Engineer: The target is a type II toxin-antitoxin system RelE/ParE family toxin from Marivirga.

Target sequence: MEVVITEPAEKSLKNIYCRFEADIAIKFTNKILDRADTLQTFSNRGRLVDELQSLQQEHRYIIERNYKIIAKQKNAKVYVTDVFDMNNDPGKIKINHQS

Starting nanobody, numbered sequentially: QVKLEESGGGSVQAGGSLRLSCAASGHIDSNSEMGWFRQVPGKEREGVARILLRLGFPWYADSVRDRFTISQDNAKNTVYLQMNSLKLEDTAIYYCTLLSTVSSLRSSPIEVWGQGTQVTVSS

Modelled complex:
Amino acid sequence: MEVVITEPAEKSLKNIYCRFEADIAIKFTNKILDRADTLQTFSNRGRLVDELQSLQQEHRYIIERNYKIIAKQKNAKVYVTDVFDMNNDPGKIKINHQS
Amino acid sequence: QVKLEESGGGSVQAGGSLRLSCAASGHIDSNSEMGWFRQVPGKEREGVARILLRLGFPWYADSVRDRFTISQDNAKNTVYLQMNSLKLEDTAIYYCTLLSTVSSLRSSPIEVWGQGTQVTVSS
């Protein structure tokens, strides 16, 4: 199943990449992307995101380090909708998904 | 073995522009980062700009932010550094760099350096 990184998730990844020294930035960013790529094979992996249940889109998350990789399935694709730093306020997850 | 070749250096008056190119020969993992360091003789090398090839994410040192732009042409395995509004303090040898993690779980980063290209900014 194709994994698509959405614009909000790319913004989160760019923020991670830009925060760290070169060696750390490339390592963390690539680990997150490699973890997200596992959803190509295991597309229903992860736990439901409690903060997004009101959207009724069955967002799930998997974890890499201190980040939640938040994704949903639609039209036979997996969309990564956010890469969320768990040190931040969980309420921001809902804000990041408001249109 | 990856080999890096810089080009585009030279002399320019302050306020001018130059464009550096770095071509990589050999196989480059998409998880690689390419970028530029510079060195003034007698001083330590400092990072200038880098780009994560997989997603095109750029990073810039504060001293060059908004004046320099890094970009890539993945079809040619080449990155470019567009240097605008050049200042006297930008005079240095500019080195292309490649940093690669073949797998984040299995290997230390591999670091490759070019031979360097001189940039000279005059008043």

Analyst: Every structure and every effect on binding here is a computed prediction, not a measurement.

Engineer: Is the candidate with I51V and S104N a predicted gain or loss for binding?

Analyst: Seemingly a wash, so the starting design remains the current lead. In CDR2, isoleucine and the smaller valine both just graze the target's Tyr17. In CDR3, neither residue at 104 makes lasting contact.

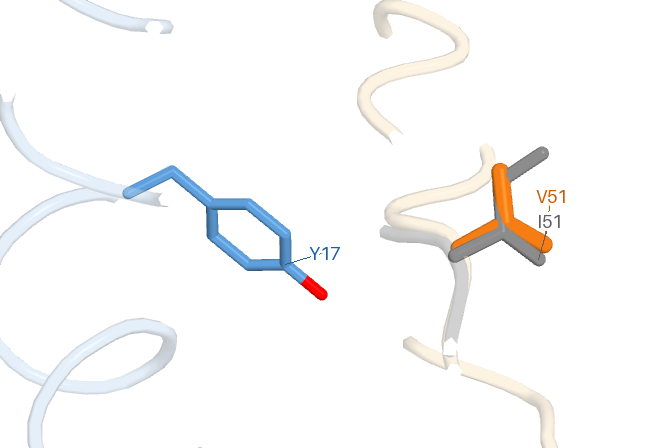
I51V beside the target's Tyr17, with the old side chain gray, the new one orange and target residues blue. In every panel, a dashed line is a polar contact in that particular model; the description keeps to bonds found in a majority of the models.

Engineer: Is L55W an upgrade or a downgrade?

Analyst: A predicted downgrade. The binder's Leu55, in CDR2, rests against the target's Leu33. With tryptophan, no reliable pose emerges. Its large double ring may not fit this hydrophobic spot.

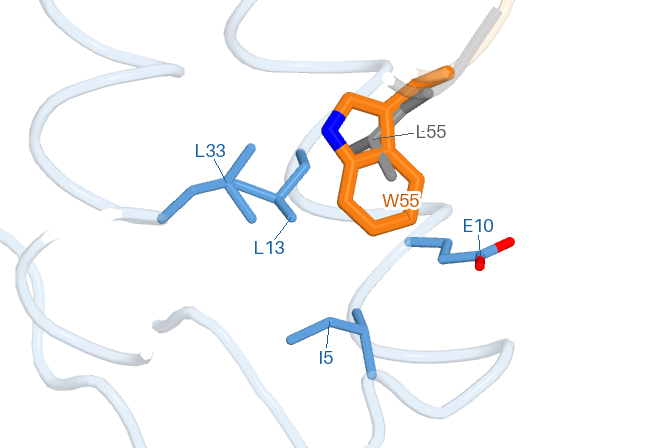
L55W with the target's Ile5, Glu10, Leu13 and Leu33.

Engineer: Do N31Q, L52V and W59M enhance affinity over the current lead?

Analyst: No, predicted affinity is diminished, and the placement becomes uncertain. Asn31 in CDR1 had a backbone hydrogen bond with the target's Asn30. In CDR2, Leu52 lay against the target's Tyr17 and Thr29, and Trp59 against Cys18. Shrinking two hydrophobic side chains may loosen the fit, but the three effects cannot be separated.

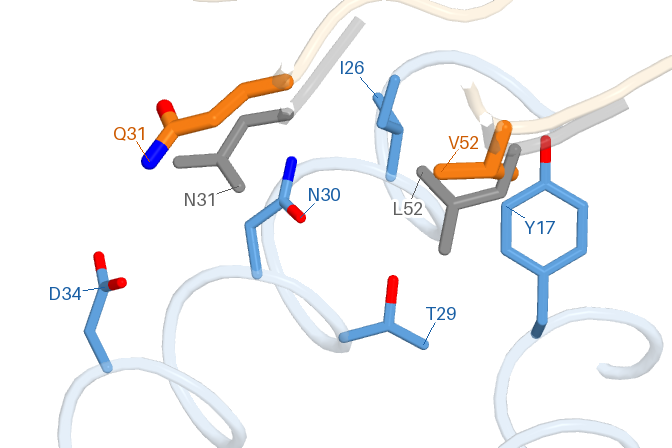
N31Q and L52V with the target's Tyr17, Ile26, Thr29, Asn30 and Asp34.

Engineer: Does F57V reduce the binder's hold?

Analyst: Yes, the modelled hold is reduced, with no dependable pose. Phe57 in CDR2 lies across Glu10, Leu13, Lys14 and Tyr17 on a target helix. Valine is probably too short to cover that stretch.

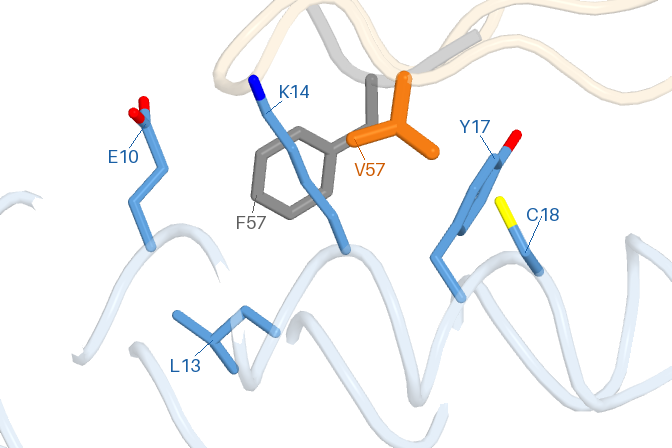
F57V with the target's Glu10, Leu13, Lys14, Tyr17 and Cys18.

Engineer: Are L105N, S107D and E111R together a gain or a loss?

Analyst: A large predicted gain, making this the current lead. None of these CDR3 positions had lasting contact, and 105 still has none. Now Asp107 forms salt bridges with the target's Lys27 and Lys31, and Arg111 with Asp23. The binder's Arg106 also settles against the target's Asn30 and Lys31 and pairs with Asp34, which the binder's Arg54 releases. Matching charges probably anchor the loop, though the credit belongs to the set.

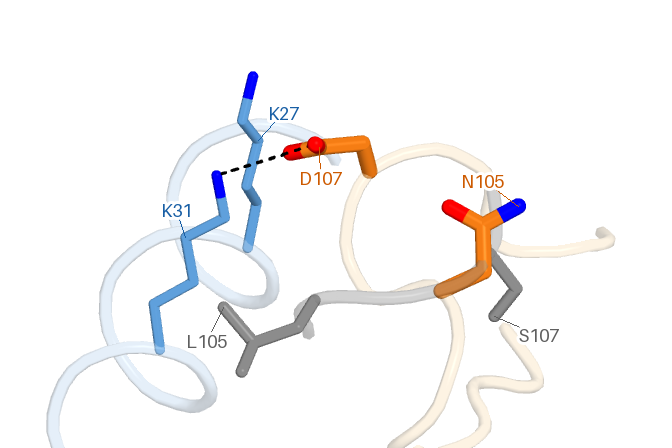
S107D and L105N with the target's Lys27 and Lys31, the old binder laid onto the new pose.

Engineer: Is R50Y an upgrade or a downgrade?

Analyst: A steep downgrade in the prediction, with no trustworthy pose. Arg50 in CDR2 hydrogen bonds to the target's Tyr17 and to the backbone of Tyr17 and Phe20, and leans on Ala22. Tyrosine's rigid ring and single hydroxyl probably cannot replace arginine's several donors.

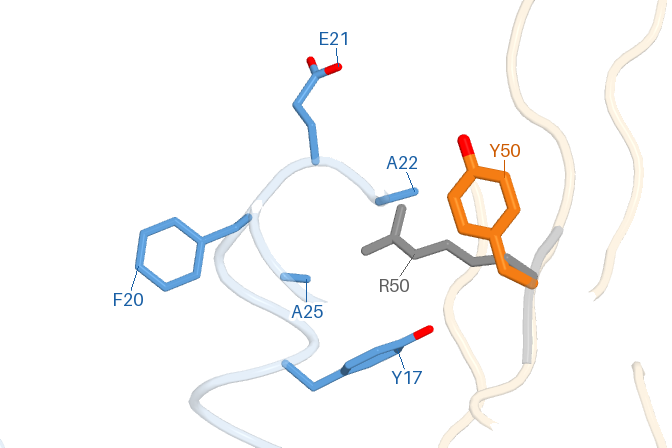
R50Y with the target's Tyr17, Phe20, Glu21, Ala22 and Ala25.

Engineer: Do F57H, S103V and R111Y enhance affinity?

Analyst: No, computed affinity falls. Of Phe57's four target partners, the more polar histidine keeps only Lys14. Tyr111 gives up the salt bridge to the target's Asp23 and only brushes Ala22, while Val103 loses serine's faint touch on Asp34. Either of the first two losses could explain the drop.

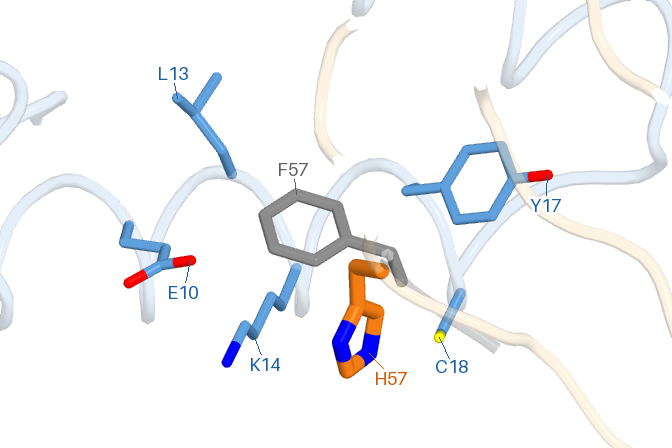
F57H with the target's Glu10, Leu13, Lys14, Tyr17 and Cys18.

Engineer: Does E33I weaken the hold?

Analyst: No, the predicted hold becomes firmer, and the mutation joins the current lead. Glu33 in CDR1 hydrogen bonded to the target's Tyr17, whereas isoleucine nestles against both Tyr17 and Ile26. The binder's Arg50 and Phe57 add backbone hydrogen bonds to Tyr17, and Trp59 now touches it too. This patch apparently prefers a hydrophobic side chain to a charge, even at the price of a hydrogen bond.

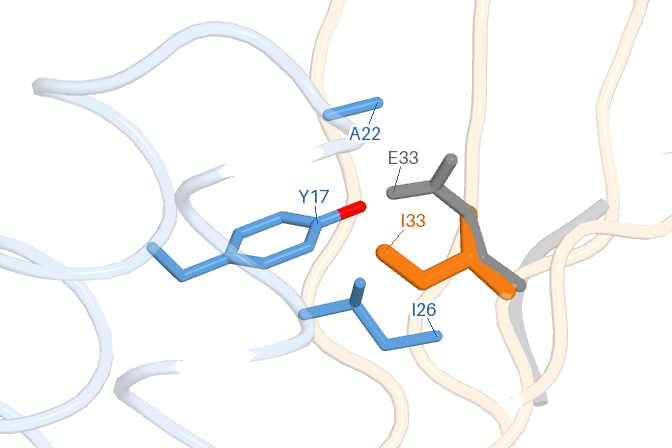
E33I with the target's Tyr17, Ala22 and Ile26.

Engineer: Do T101N and D107W bring a gain or a loss?

Analyst: A heavy predicted loss. Thr101 in CDR3 touched the target's Ile26 and hydrogen bonded to Asn30, which asparagine barely reaches. Trp107 lies against the target's Ile26, Lys27 and Asn30 but forfeits the Lys31 salt bridge, and the binder's Arg106 loses its packing. Added bulk seems a poor exchange for these polar pairings.

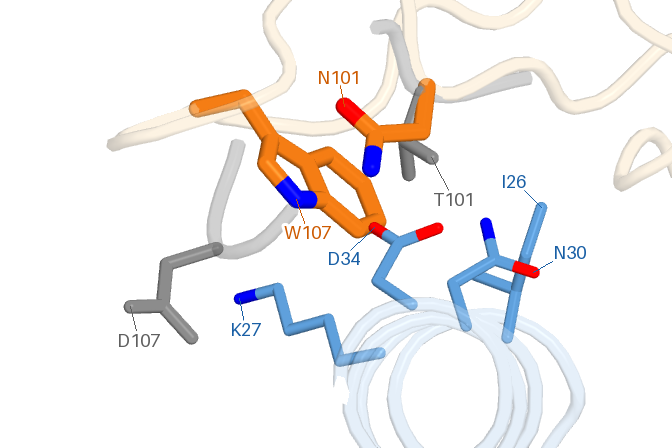
D107W and T101N with the target's Ile26, Lys27, Asn30 and Asp34, the old binder laid onto the new pose.

Engineer: Is the candidate with R50I and I51R an upgrade or a downgrade?

Analyst: A major predicted downgrade, without a credible pose. Isoleucine cannot make Arg50's side-chain hydrogen bonds to the target's Tyr17 and Phe20. An arginine next door, where Ile51 only skimmed Tyr17, apparently offers no rescue and may do harm itself.

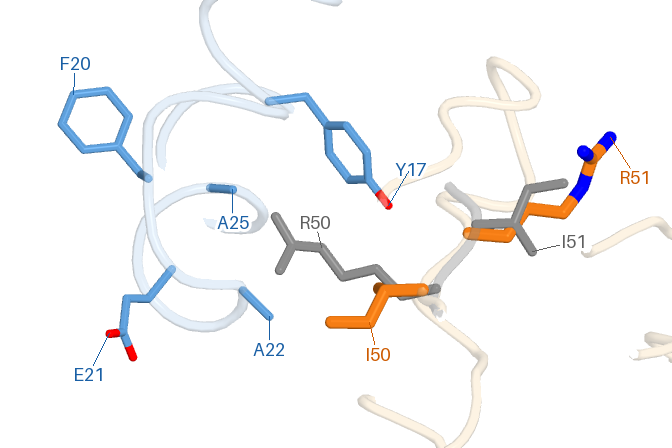
R50I and I51R with the target's Tyr17, Phe20 and Ala22, the variant laid onto the earlier design's pose.

Engineer: Do P58T and L99S enhance affinity?

Analyst: No, predicted affinity is greatly diminished. Leu99 in CDR3 covered the target's Ala22, Asp23 and Ile26, while serine reaches only Ile26. Position 58 is marginal to the interface either way, but the binder's Arg50 loses a hydrogen bond to Tyr17. Removing proline might loosen CDR2, so either mutation could be responsible.

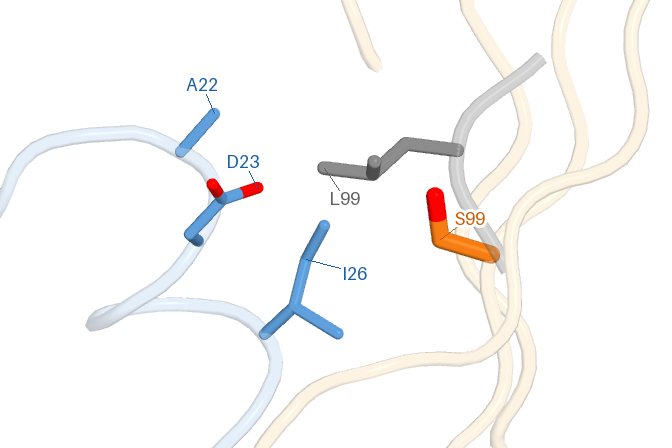
L99S with the target's Ala22, Asp23 and Ile26.

Engineer: Do R50K and S100K reduce the hold?

Analyst: Yes, sharply in the prediction, and no pose is convincing. Lysine keeps Arg50's charge but lacks the flat, branched tip that bonds around the target's Tyr17 and Phe20. Charge alone may be insufficient, although replacing Ser100, which just brushed the target's Ile26, with a long lysine could also interfere.

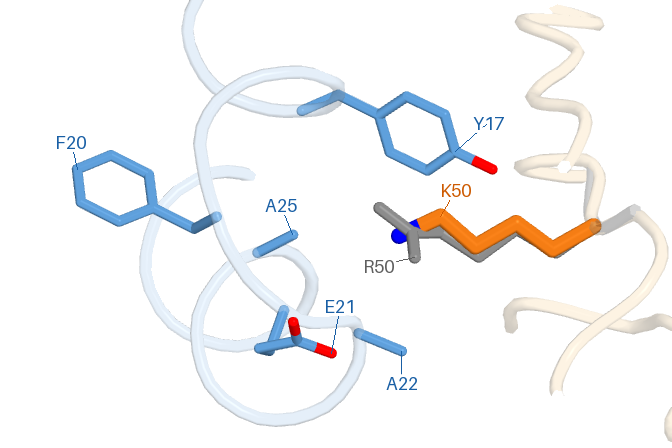
R50K with the target's Tyr17, Phe20, Glu21, Ala22 and Ala25.

Engineer: Is D107I a gain or a loss?

Analyst: A predicted loss. The salt bridge to the target's Lys31 disappears, and isoleucine scarcely meets Lys27. The binder's Arg106 also loses Asn30, Lys31 and its salt bridge to Asp34. Since this is a lone mutation, it suggests that the aspartate both pairs with lysine and positions its neighbor.

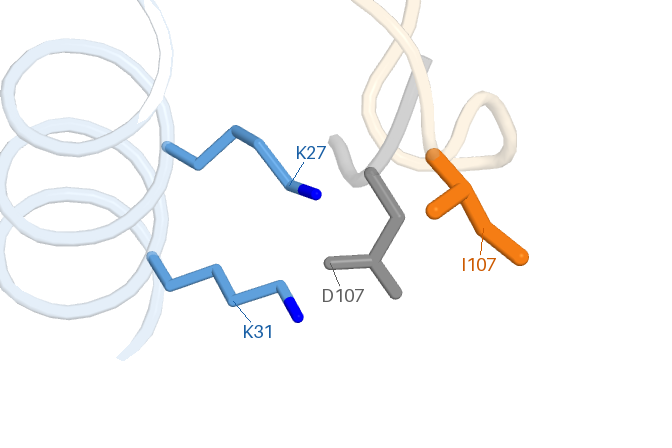
D107I with the target's Lys27 and Lys31.

Engineer: Do I33V, R50Q and L52P make an upgrade or a downgrade?

Analyst: A severe predicted downgrade, leaving the placement unresolved. All three original residues touch the target's Tyr17. Valine is smaller, glutamine has fewer donors, and proline may distort the CDR2 backbone, so the grip on that tyrosine probably suffers from several sides.

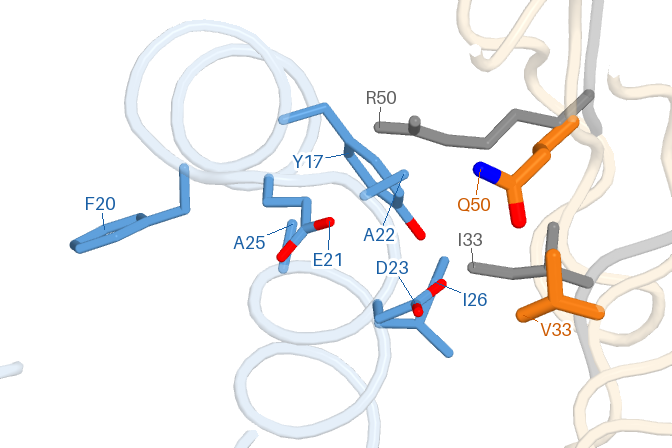
R50Q and I33V with the target's Tyr17, Phe20, Ala22 and Ile26.

Engineer: Does R50Q alone enhance affinity?

Analyst: No, modelled affinity drops steeply. Arginine's hydrogen bonds vanish, and glutamine makes only glancing contact with the target's Tyr17, Ala22, Asp23 and Ile26. Being polar seems insufficient here without arginine's reach and geometry.

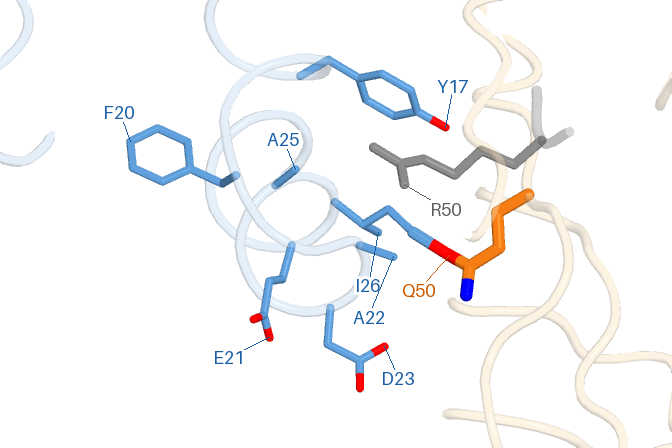
R50Q with the target's Tyr17, Phe20, Ala22, Asp23 and Ile26.

Engineer: Do R50I, L99Y and P109D reduce the hold?

Analyst: No, the predicted hold is about the same, and the current lead stays. The binder shifts, with Ile50 packing against the target's Tyr17 and Ile26 and keeping a backbone hydrogen bond to Tyr17. Tyr99 leaves Ala22 and Asp23 to cover Ile26, Lys27 and Asn30. Asp109 trades proline's contacts with Ile26 and Lys27 for a salt bridge to Lys31. This different arrangement apparently compensates for losing Arg50.

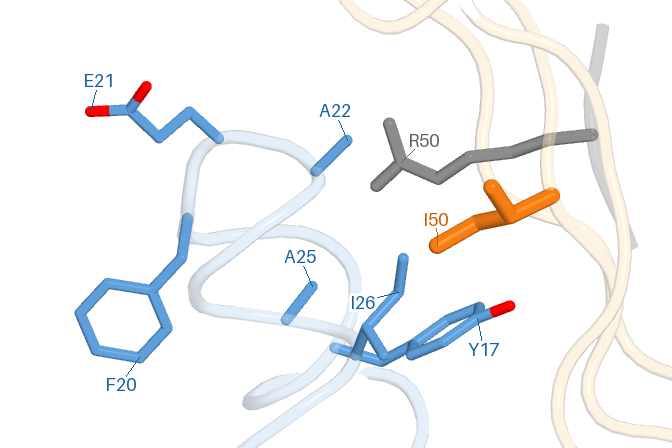
R50I with the target's Tyr17, Phe20, Ala22 and Ile26.

Engineer: Are L55F and P109V a gain or a loss?

Analyst: A predicted gain, and both enter the current lead. Leu55 touched only the target's Leu33, while phenylalanine also reaches Ile5, Glu10 and Leu13. Val109 keeps proline's contact with Lys27 but loses Ile26. The likelier contributor is the phenyl ring, filling a mostly hydrophobic patch where tryptophan may have been too bulky, but neither mutation appears alone.

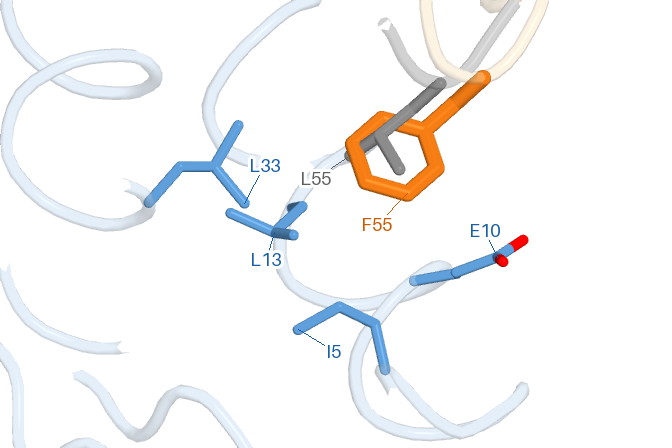
L55F with the target's Ile5, Glu10, Leu13 and Leu33.

Engineer: Is the candidate with S32T and L99E an upgrade or a downgrade?

Analyst: A sideways move in the prediction, so neither is kept. Position 32 in CDR1 only grazes the target's Ile26 either way. Glu99 retains leucine's contact with Ala22 but loses Ile26, while the binder's Asn31 gains hydrogen bonds to the target's Thr29 and Asn30. These changes may cancel.

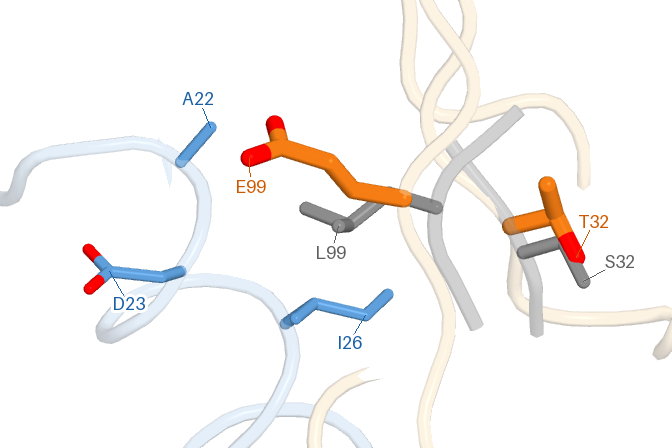
L99E and S32T with the target's Ala22, Asp23 and Ile26.

Engineer: Does D107P enhance affinity?

Analyst: No, expected affinity is diminished. Proline touches the target's Lys31 but cannot form aspartate's salt bridge, and the binder's Arg106 again slips off Asn30 and Lys31. Contact without the negative charge seems inadequate.

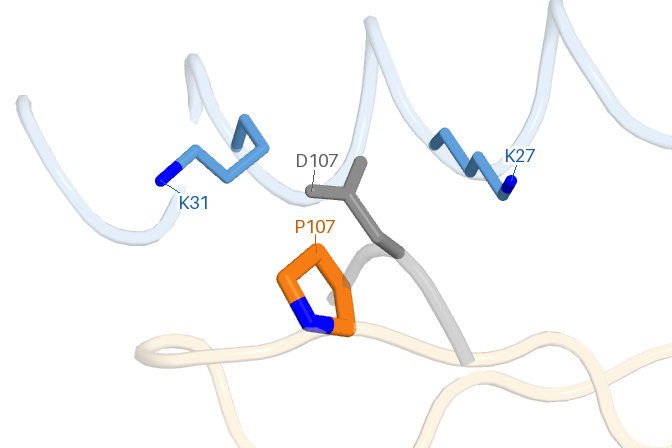
D107P with the target's Lys27 and Lys31.

Engineer: Which design comes out best overall?

Analyst: The one carrying E33I, L55F, L105N, S107D, P109V and E111R. It is predicted to bind far better than the start, with a confidently modelled interface.

Final sequence: QVKLEESGGGSVQAGGSLRLSCAASGHIDSNSIMGWFRQVPGKEREGVARILLRFGFPWYADSVRDRFTISQDNAKNTVYLQMNSLKLEDTAIYYCTLLSTVSSNRDSVIRVWGQGTQVTVSS

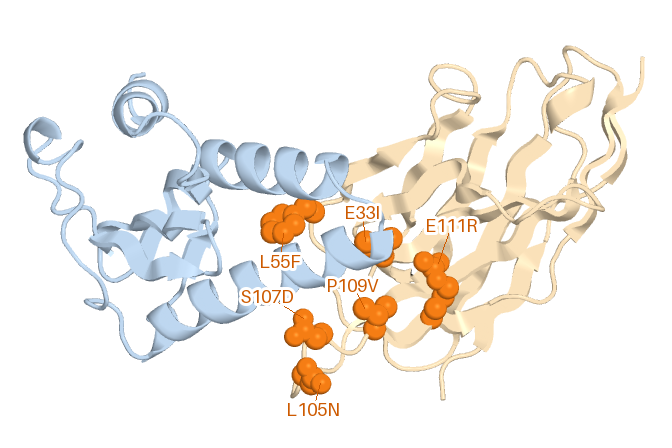
The final complex, with the target pale blue, the binder pale orange and side chains that differ from the start as orange spheres.

Engineer: What does this target want from a binder?

Analyst: The predictions favor enclosing the target's Tyr17 with hydrophobic side chains, namely the binder's Ile33, Leu52, Phe57 and Trp59, while Arg50 hydrogen bonds to it and the nearby backbone. Phenylalanine at 55 suits the adjoining patch around the target's Leu13 and Leu33.

In CDR3 they favor complementary charges: Arg106 for the target's Asp34, Asp107 for Lys31 and Arg111 for Asp23, with Thr101 bonding to Asn30. Position 99 seems to accept varied larger side chains.

They disfavor tryptophan at 55, a smaller residue at 57 and uncharged replacements at 107. They also disfavor replacing Arg50, which is tolerated only in one candidate with two further mutations and a shifted pose.